# Self-Test: Reading a Minibinder's Interface on a DUF2188 Domain

The target is a DUF2188 domain-containing protein from Streptosporangiaceae; the chain shown may be one domain of it.

Target sequence: MTATATERSTTDGLRQPWPDDRYEVRCDRESPFTGSRDRYHYAKNAVESAKALERAGLARRVMVVRLEDETVIYDRVGDVNLPPESW

The binder is a 72-residue minibinder built from three helices.

Starting binder sequence: SLSPEEKEKTKALVRIIAKGLIADNAPFGATFDDLVELFKKRAKNYGILSPDSLKLFKKILKENGFIDPDDN

The predicted pose of the binder on its target:
């Protein structure tokens, strides 16, 4: 099967056609435990992930950035919480 | 060989990752195997990939209705 090696794990990288990610959850911590950039296609899922990380004490500051134009749509520490219609 | 505190934080992180990956990728037709590959990449970046974390992630997938093709 020609796709054996290619079909599995072809990118971040999955089977095509996988939509591009549009949002990024950025953890900005002093602790060495995190320091991650998790990408999502849907803003809702990125924002919910950010809030869950905060609630669980796994990140002290988490931002959600819309990758298209680098707009911060969620940053609780920075008082940014854009409404869903602006995501 | 994680401390008890590190083990609990790892479980919490696995649950958050699983919920986000499922919600974000199921609409595109992600299968059990697709989600496992996505998890491995994220877990590796967090430094939490292990047999235990993978087992927990797979358990969460099954609880959410995904079928492990290797199950009977």
């Amino acid at each position: 099967m020609t796709a054996t090696a290619t079909e599995r794990s072809t990118t971040d990288g999955l089977r095509q056609p996988w939509p591009d990610d549009r949002y990024e959850v950025r953890c900005d911590r002093e602790s060495p435990f995190t320091g991650s950039r998790d990408r999502y296609h849907y803003a809702k899922n990125a924002v919910e992930s950010a809030k869950a990380l905060e609630r669980a004490g796994l990140a002290r500051r988490v931002m959600v950035v819309r990758l298209e134009d680098e707009t911060v749509i969620y940053d609780r520490v920075g008082d940014v919480n854009l409404p869903p219609e602006s995501w | 060989s994680l401390s008890p505190e590190e083990k609990e934080k790892t479980k919490a992180l696995v649950r958050i990752i699983a919920k986000g990956l499922i919600a974000d990728n199921a609409p595109f037709g992600a299968t059990f195997d697709d989600l496992v590959e996505l998890f491995k990449k994220r877990a590796k970046n967090y430094g939490i990939l292990s047999p235990d974390s993978l087992k927990l992630f797979k358990k969460i997938l099954k609880e959410n209705g995904f079928i492990d093709p290797d199950d009977n």

The site on the target combines a loop carrying W18 and P19, a strand running from S36 to Y40 with H41 and Y42 just beyond, and a helix that presents N45, A52 and L53, with L58 after it. Binder helix 1 lies along much of this surface. Its L13 and I16 cover nonpolar residues (F33, L58, A52, L53), its D24 hydrogen-bonds to H41, Y42 and N45, and its N25 and F28 sit near W18 and P19. Helix 2 adds D34 at W18, and R42 and Y46 near D38.

Structures and outcomes alike are computed: every verdict on binding is a prediction drawn from a modelled interface, not a measurement.

Each mutant below starts from the incumbent, the best design so far. The starting design is the first incumbent. Try to answer each question before reading on.

## K9S, I16Q, P27Q, F28I

How does combining K9S, I16Q, P27Q and F28I in helix 1 alter the way the binder recognises the target?

Prediction: Recognition worsens greatly, and the incumbent stays. Before, K9 packs on target L58, I16 on A52 and L53, and F28 on P19, H41 and Y42, while P27 makes only slight contact with Y42. The mutant yields no pose reliable enough to read. One likely cost is Q16, which brings a polar amide to a nonpolar patch.

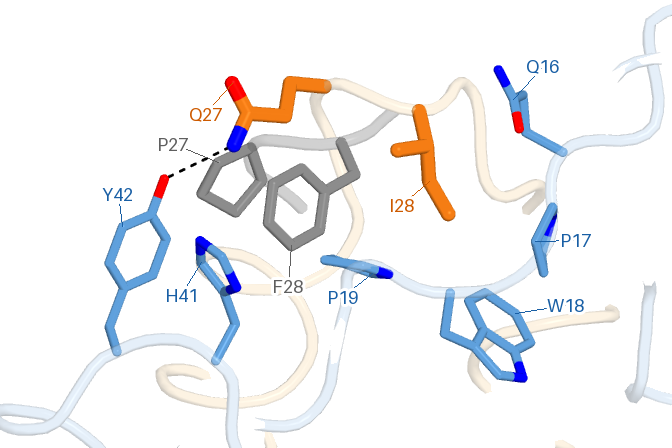
F28I and P27Q near target residues W18, P19, H41 and Y42, with the old side chain gray, the new one orange and the target's residues blue. Dashes in these pictures mark polar contacts in a single prediction; the discussion ignores those that don't recur across predictions.

## A23K, N25D, D34E, L56F

Should the mutant with A23K, N25D, D34E and L56F be considered a gain-of-binding variant?

Prediction: No, it loses binding by a wide margin, and the incumbent stays. K23 keeps the backbone hydrogen bond to target N45. N25 had packed on and hydrogen-bonded to W18; D25 retains only a backbone hydrogen bond there. E34 now just grazes W18, where D34 packed, and position 56 has no steady contact either way. Thinner cover over W18 may explain the drop.

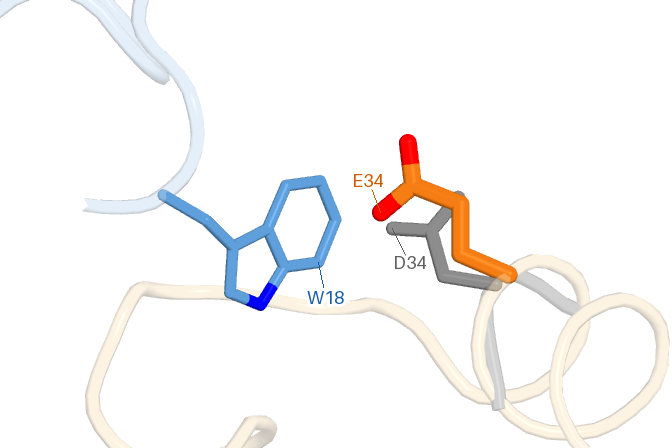
D34E beside target residue W18, with the old binder laid onto the new pose.

## D24N, P27K, D34A, R42K

Does the combination D24N, P27K, D34A and R42K make the binder–target association less stable?

Prediction: Yes, association becomes far less stable, so the incumbent stays. D24 had packed on target Y40, H41 and N45 and hydrogen-bonded to H41, Y42 and N45; N24 only packs on Y40. A34 loses W18, and K27 touches nothing steadily. K42 forms a salt bridge with D38 but gives up R42's hydrogen bonds to R39 and Y40. Swapping a charged carboxylate for a neutral amide at 24 may be part of the cost.

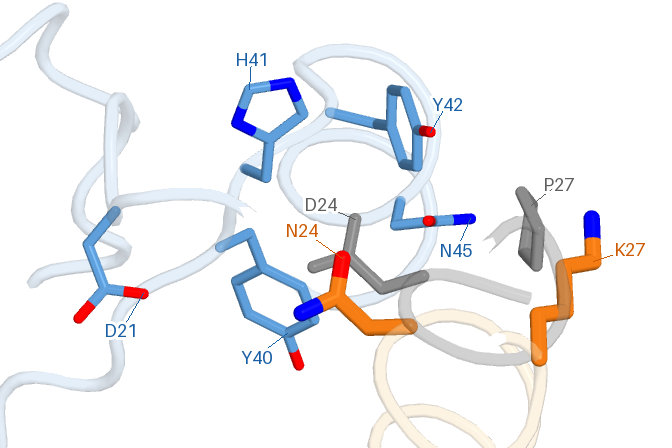
D24N and P27K near target residues Y40, H41, Y42 and N45.

## A12S, L13F, N25H, F28L

If A12S, L13F, N25H and F28L were made together in helix 1, would you call the result a stronger or weaker binder?

Prediction: Weaker, by a wide margin; the incumbent stays. S12 packs on target L58. F13 keeps L58 and reaches R29 and L53, but leaves F33. H25 still packs on W18 without the hydrogen bond, and L28 trades H41 and Y42 for W18. The whole pose shifts, and R42 and Y46 each lose a hydrogen bond. The larger ring at 13 may help force that shift.

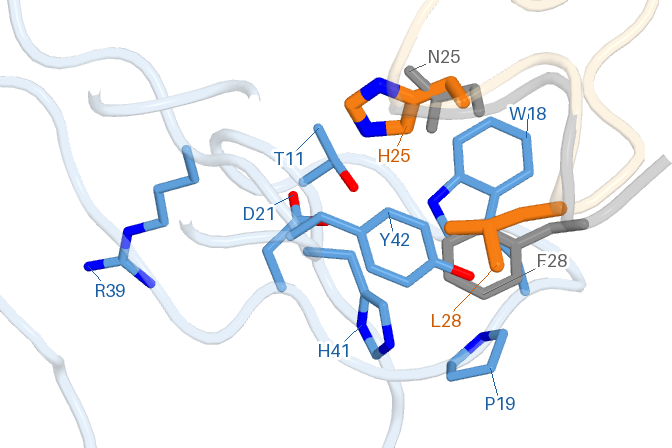
F28L and N25H near target residues W18, P19, H41 and Y42.

## G20P, F28E, R42K

If we introduced G20P, F28E and R42K, should we expect the binder to improve?

Prediction: No, expect a decline, and the incumbent stays. P20 gains packing on target Y40, N45 and S49, and E28 packs on W18 and P19 with a hydrogen bond to Y42. K42 pairs with D38 and still bonds to the backbone of R39, but loses Y40. The backbone hydrogen bond from A23 to N45 also disappears. Proline fits poorly in the middle of a helix, which may outweigh the new contacts.

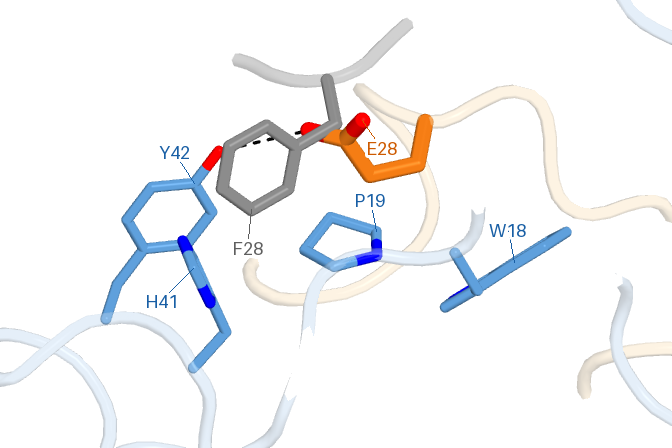
F28E near target residues W18, P19, H41 and Y42.

## L13I, K41T, R42D

Tag the L13I, K41T, R42D variant with one of: better, worse, tie.

Prediction: Worse, by a wide margin; the incumbent stays. I13 still packs on target F33 and L58 and adds S36, while position 41 has no steady contact before or after. R42 had held D38, R39 and Y40; D42 instead forms a salt bridge with R37. The pose shifts, and A23 and D24 lose contacts with N45. Reversing the charge at 42, close to the acidic D38, is a plausible cause.

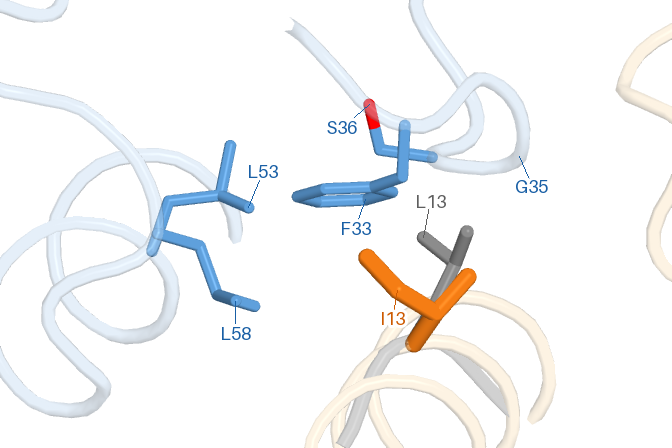
L13I near target residues F33, S36, L53 and L58, with the old binder laid onto the new pose.

## G20K, N25S, L38F, R42W

How does combining G20K and N25S in helix 1 with L38F and R42W in helix 2 alter the way the binder recognises the target?

Prediction: Recognition worsens greatly, and the incumbent stays. No trustworthy pose emerges, so the new side chains cannot be placed. At stake were N25's packing and hydrogen bond at target W18, and R42's contacts with D38, R39 and Y40; G20 and L38 contributed little. Tryptophan lacks arginine's positive charge, a likely loss beside D38.

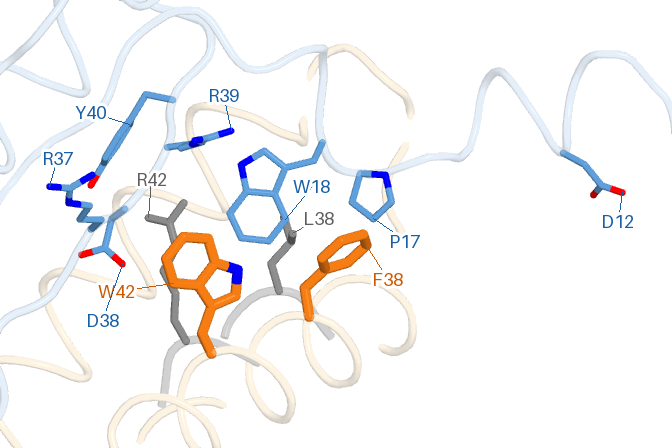
R42W and L38F near target residues W18, D38, R39 and Y40.

## T10I, A12E, A23R, N25F

Should the mutant with T10I, A12E, A23R and N25F be considered a gain-of-binding variant?

Prediction: No, it loses binding heavily, and the incumbent stays. New contacts do form: E12 with target R55, R23 with E48, and F25 with T4, W18 and P19. But R23 also sits near the like-charged K44 and loses A23's backbone hydrogen bond to N45, while F25 loses the hydrogen bond to W18. I10 touches nothing steadily. The pose shifts, perhaps because F25 is much bulkier than asparagine.

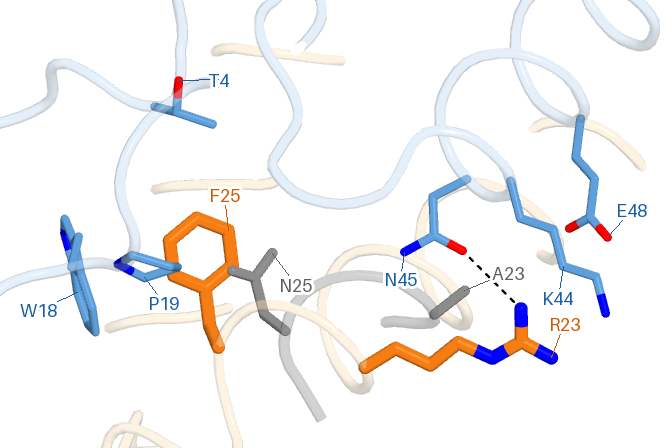
N25F and A23R near target residues W18, P19, K44, N45 and E48.

## L13I, I16V, F28E

Does the combination L13I, I16V and F28E make the binder–target association less stable?

Prediction: Yes, association becomes much less stable, and the incumbent stays. I13 keeps target L58 but loses F33. V16 holds A52 and L53 and adds S49. E28 keeps P19 and hydrogen-bonds to Y42, but no longer packs on H41, and N25 loses its hydrogen bond to W18. A charged carboxylate beside P19 is a plausible penalty.

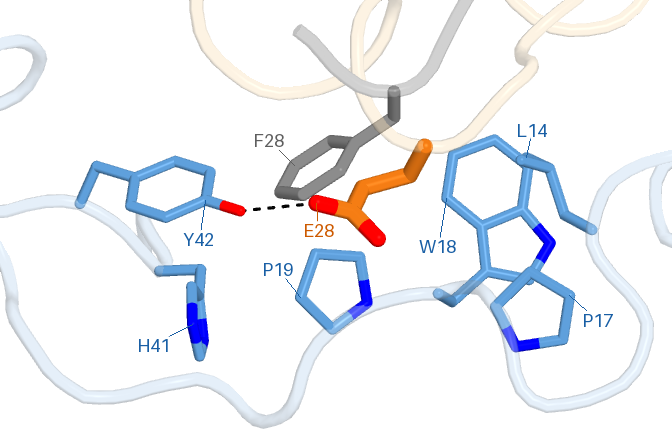
F28E near target residues W18, P19, H41 and Y42.

## A12I, A23L, F28Y, R42N

If A12I, A23L, F28Y and R42N were made together, would you call the result a stronger or weaker binder?

Prediction: Weaker, by a wide margin; the incumbent stays. Y28 keeps all of F28's packing and adds hydrogen bonds to target H41 and Y42. Elsewhere, L23 loses the backbone hydrogen bond to N45, I12 makes only slight contact, and N42 scarcely meets D38, where R42 had a broad set of contacts. Losing the positive charge at 42 may outweigh the gains at 28.

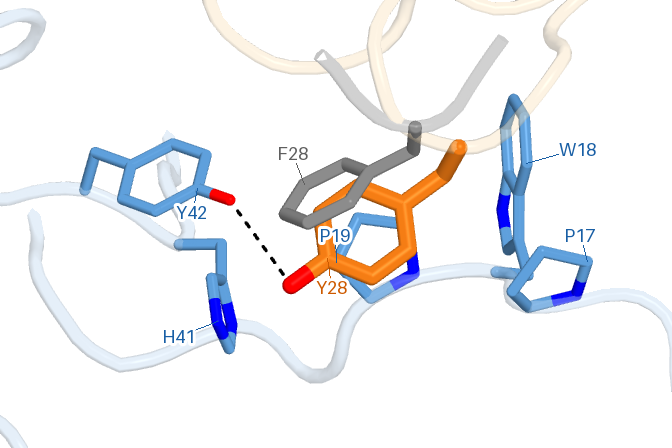
F28Y near target residues W18, P19, H41 and Y42.

## R15E, N25Y, L38M

If we introduced R15E, N25Y and L38M, should we expect the binder to improve?

Prediction: No, expect a decline, and the incumbent stays. Y25 packs on target W18 and P19 but lacks N25's hydrogen bond to W18. M38 now packs on W18, and position 15 has no steady contact in either design. D24 stops packing on N45. The added packing does not explain a decline; the lost polar contact at W18 may contribute.

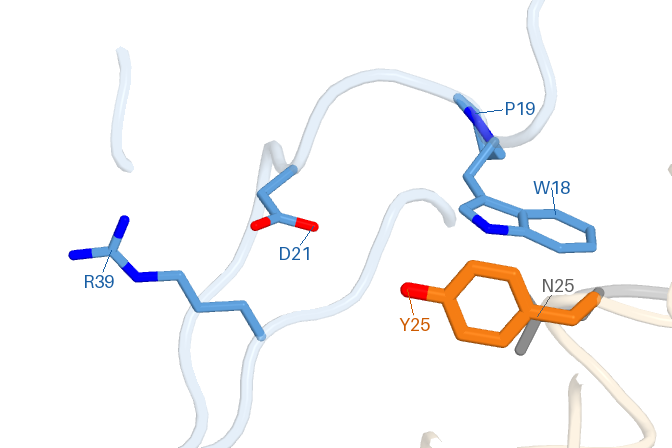
N25Y near target residues W18 and P19.

## L13F, D24F, P27A

Tag the L13F, D24F, P27A variant with one of: better, worse, tie.

Prediction: Worse, by a wide margin; the incumbent stays. The model settles on no dependable pose. Before, L13 covers target F33 and L58, D24 hydrogen-bonds to H41, Y42 and N45, and P27 hardly contributes. A phenylalanine side chain cannot form conventional hydrogen bonds, so F24 probably forfeits that network.

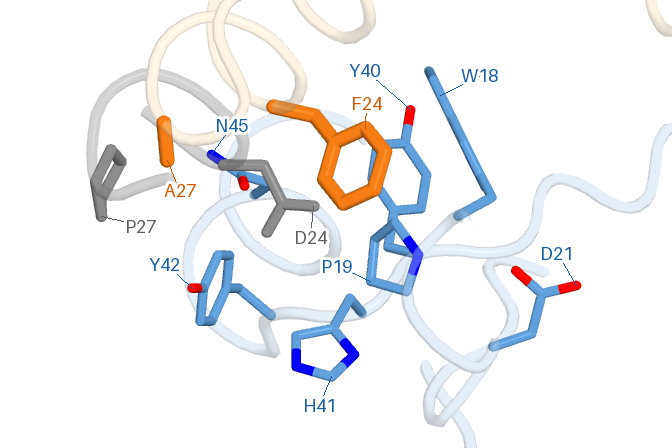
D24F and P27A near target residues Y40, H41, Y42 and N45.

## D24I, T31I, E37I

How does combining D24I, T31I and E37I alter the way the binder recognises the target?

Prediction: Recognition worsens greatly, and the incumbent stays. I31 newly packs on target R15 and Q16, I37 packs on L14, and D34 gains contacts with L14 and R15. I24, however, packs on W18 and Y42 in place of D24's polar contacts, N25 loses W18 entirely, and A23 loses N45. Isoleucine's inability to replace the carboxylate's hydrogen bonds is a likely factor.

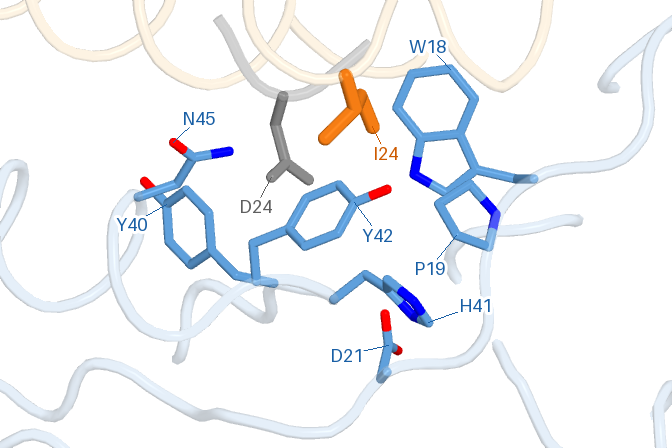
D24I near target residues W18, Y40, H41, Y42 and N45.

## A12V, N25W, D34E, R42D

Should the mutant with A12V, N25W, D34E and R42D be considered a gain-of-binding variant?

Prediction: No, it loses binding by a wide margin, and the incumbent stays. W25 packs on target W18, P19 and H41 but drops the hydrogen bond. E34 does well on paper, packing on L14 and W18 and pairing with R15. V12 adds little. D42 replaces R42's contacts with a negative charge facing D38, and that repulsion may weigh heavily.

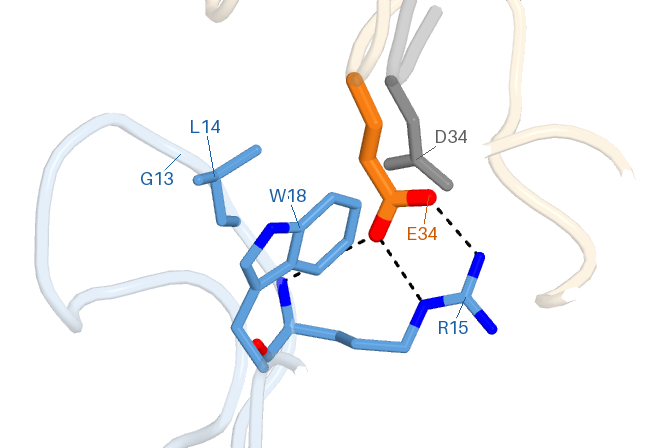
D34E near target residues L14, R15 and W18.

## A12T, L13I, I16T

Does the combination A12T, L13I and I16T make the binder–target association less stable?

Prediction: Yes, association becomes far less stable, and the incumbent stays. T12 has no steady contact. I13 keeps target L58 and swaps F33 for A56. I16 had packed on A52 and L53; T16 reaches only A52. Threonine is smaller and more polar than isoleucine, which plausibly weakens this nonpolar patch.

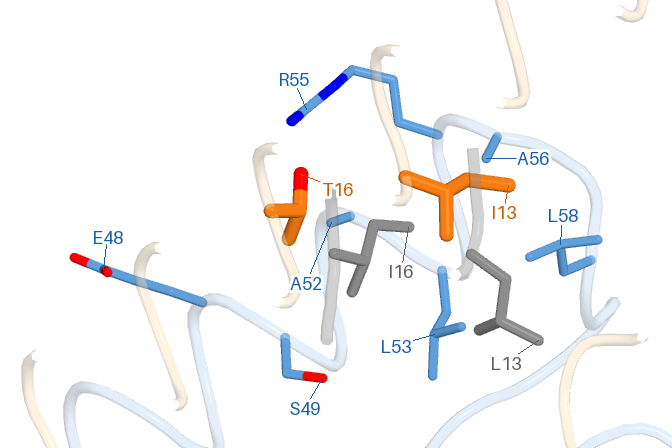
I16T and L13I near target residues A52, L53, A56 and L58.

## L13M, D24Y, F28I, D34E

If L13M, D24Y, F28I and D34E were made together, would you call the result a stronger or weaker binder?

Prediction: Weaker, by a wide margin; the incumbent stays. No reliable pose results, so the new contacts are unknown. The old ones were L13 on target F33 and L58, D24 on Y40, H41, Y42 and N45, F28 on P19, H41 and Y42, and D34 on W18. Replacing the small, charged D24 with a bulky neutral ring is one likely problem.

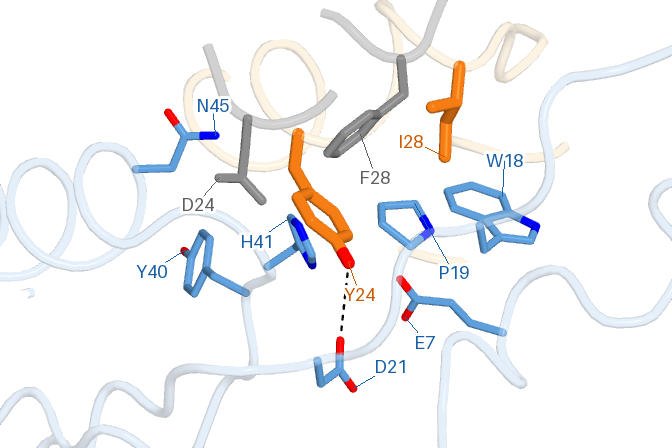
D24Y and F28I near target residues W18, P19, Y40, H41 and N45.

## A23K, F28L, Y46W

If we introduced A23K, F28L and Y46W, should we expect the binder to improve?

Prediction: Yes, improvement expected; this mutant becomes the incumbent and carries all three mutations forward. K23 keeps the backbone hydrogen bond to target N45 and adds a salt bridge with E48. L28 packs on W18, P19 and H41. W46 reaches C27, F33, S36 and L53 while still hydrogen-bonding to S36 and D38. N25 loses its packing on W18. The opposite charges of K23 and E48 may help, though no mutation is tested alone.

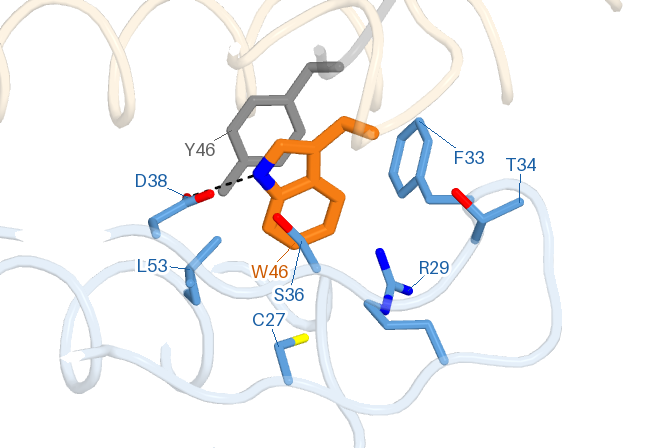
Y46W near target residues C27, F33, S36, D38 and L53.

## L28M, D34Y, N45S, W46Y

Tag the L28M, D34Y, N45S, W46Y variant with one of: better, worse, tie.

Prediction: Better; it becomes the incumbent, and all four mutations carry forward. M28 keeps target W18 and P19 but leaves H41. D34 had only brushed L14; Y34 packs on L14 and W18. S45 exchanges a backbone hydrogen bond to T34 for a hydrogen bond to S36. Y46 leaves F33 and L53, packs on C27, R29, G35, S36 and D38, and keeps the bond to D38. The aromatic ring at 34 may help by covering more nonpolar surface.

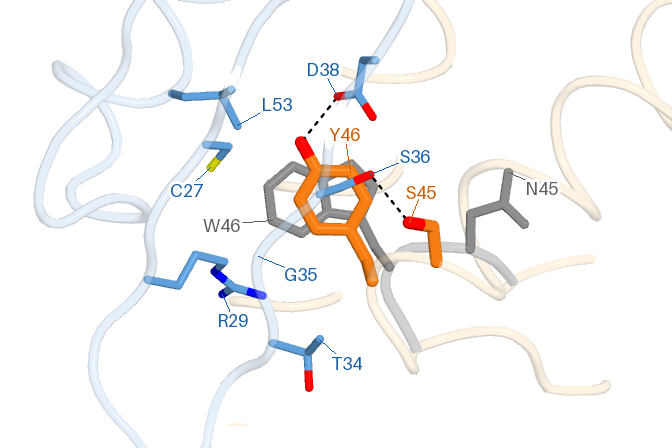
W46Y and N45S near target residues C27, R29, G35, S36 and D38.

## I16V, M28E, S45D

How does combining I16V, M28E and S45D alter the way the binder recognises the target?

Prediction: Recognition worsens greatly, and the incumbent stays. There is no credible pose to inspect. Before, I16 packs on target A52 and L53, M28 on W18 and P19, and S45 hydrogen-bonds to S36. E28 puts a charge where a nonpolar side chain had packed, a plausible part of the loss.

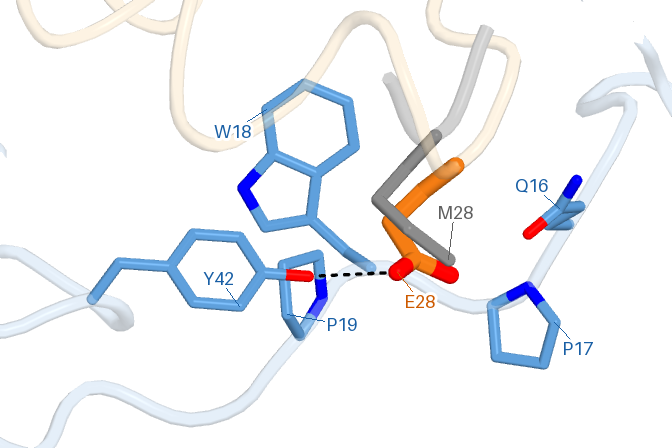
M28E near target residues W18, P19 and Y42.

## The Overall Best Design

The best design is the mutant that added L28M, D34Y, N45S and W46Y. Against the starting design it differs by A23K, F28M, D34Y and N45S, with Y46 restored, and it is predicted to be far better.

Final binder sequence: SLSPEEKEKTKALVRIIAKGLIKDNAPMGATFDYLVELFKKRAKSYGILSPDSLKLFKKILKENGFIDPDDN

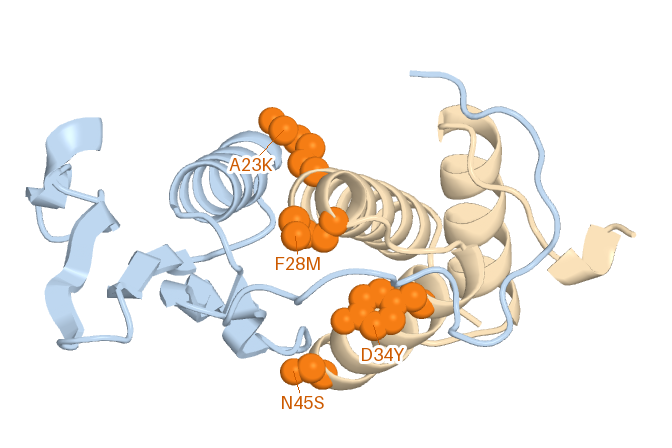
The whole final complex, target pale blue and binder pale orange, with the side chains that differ from the start as orange spheres.

## What This Target Wants from a Binder

Every mutant combines several mutations, so these lessons are what the predictions favor, not proof about any single residue.

At 24, they favor aspartate, which hydrogen-bonds to target H41, Y42 and N45; N, F, I and Y all appear only in losing mutants. At 42, they favor arginine, which reaches D38, R39 and Y40. Lysine keeps the charge but fewer contacts, and K, D, N and W all sit in losing sets.

Around W18 and P19, position 28 suits a nonpolar side chain: M is in the final design, and L appears in both a winning and a losing set. Glutamate loses each time, as does isoleucine, so being nonpolar is not enough. N25 is best left alone, since even aromatic replacements that pack on W18 come with losses. At 34, tyrosine belongs to a winning set, while A and E do not.

Positions 13 and 16 favor the original leucine and isoleucine against the nonpolar patch of A52, L53 and L58; both polar and nonpolar substitutes lose. K23 can pair with E48, but A23K also appears in a losing mutant, so its value depends on its companions. At 46, an aromatic residue that also hydrogen-bonds to D38 serves well, and S45 beside it can bond to S36.

The main things to avoid are negative charge at 42 or 28, loss of the carboxylate at 24, and trading away established polar contacts for extra packing.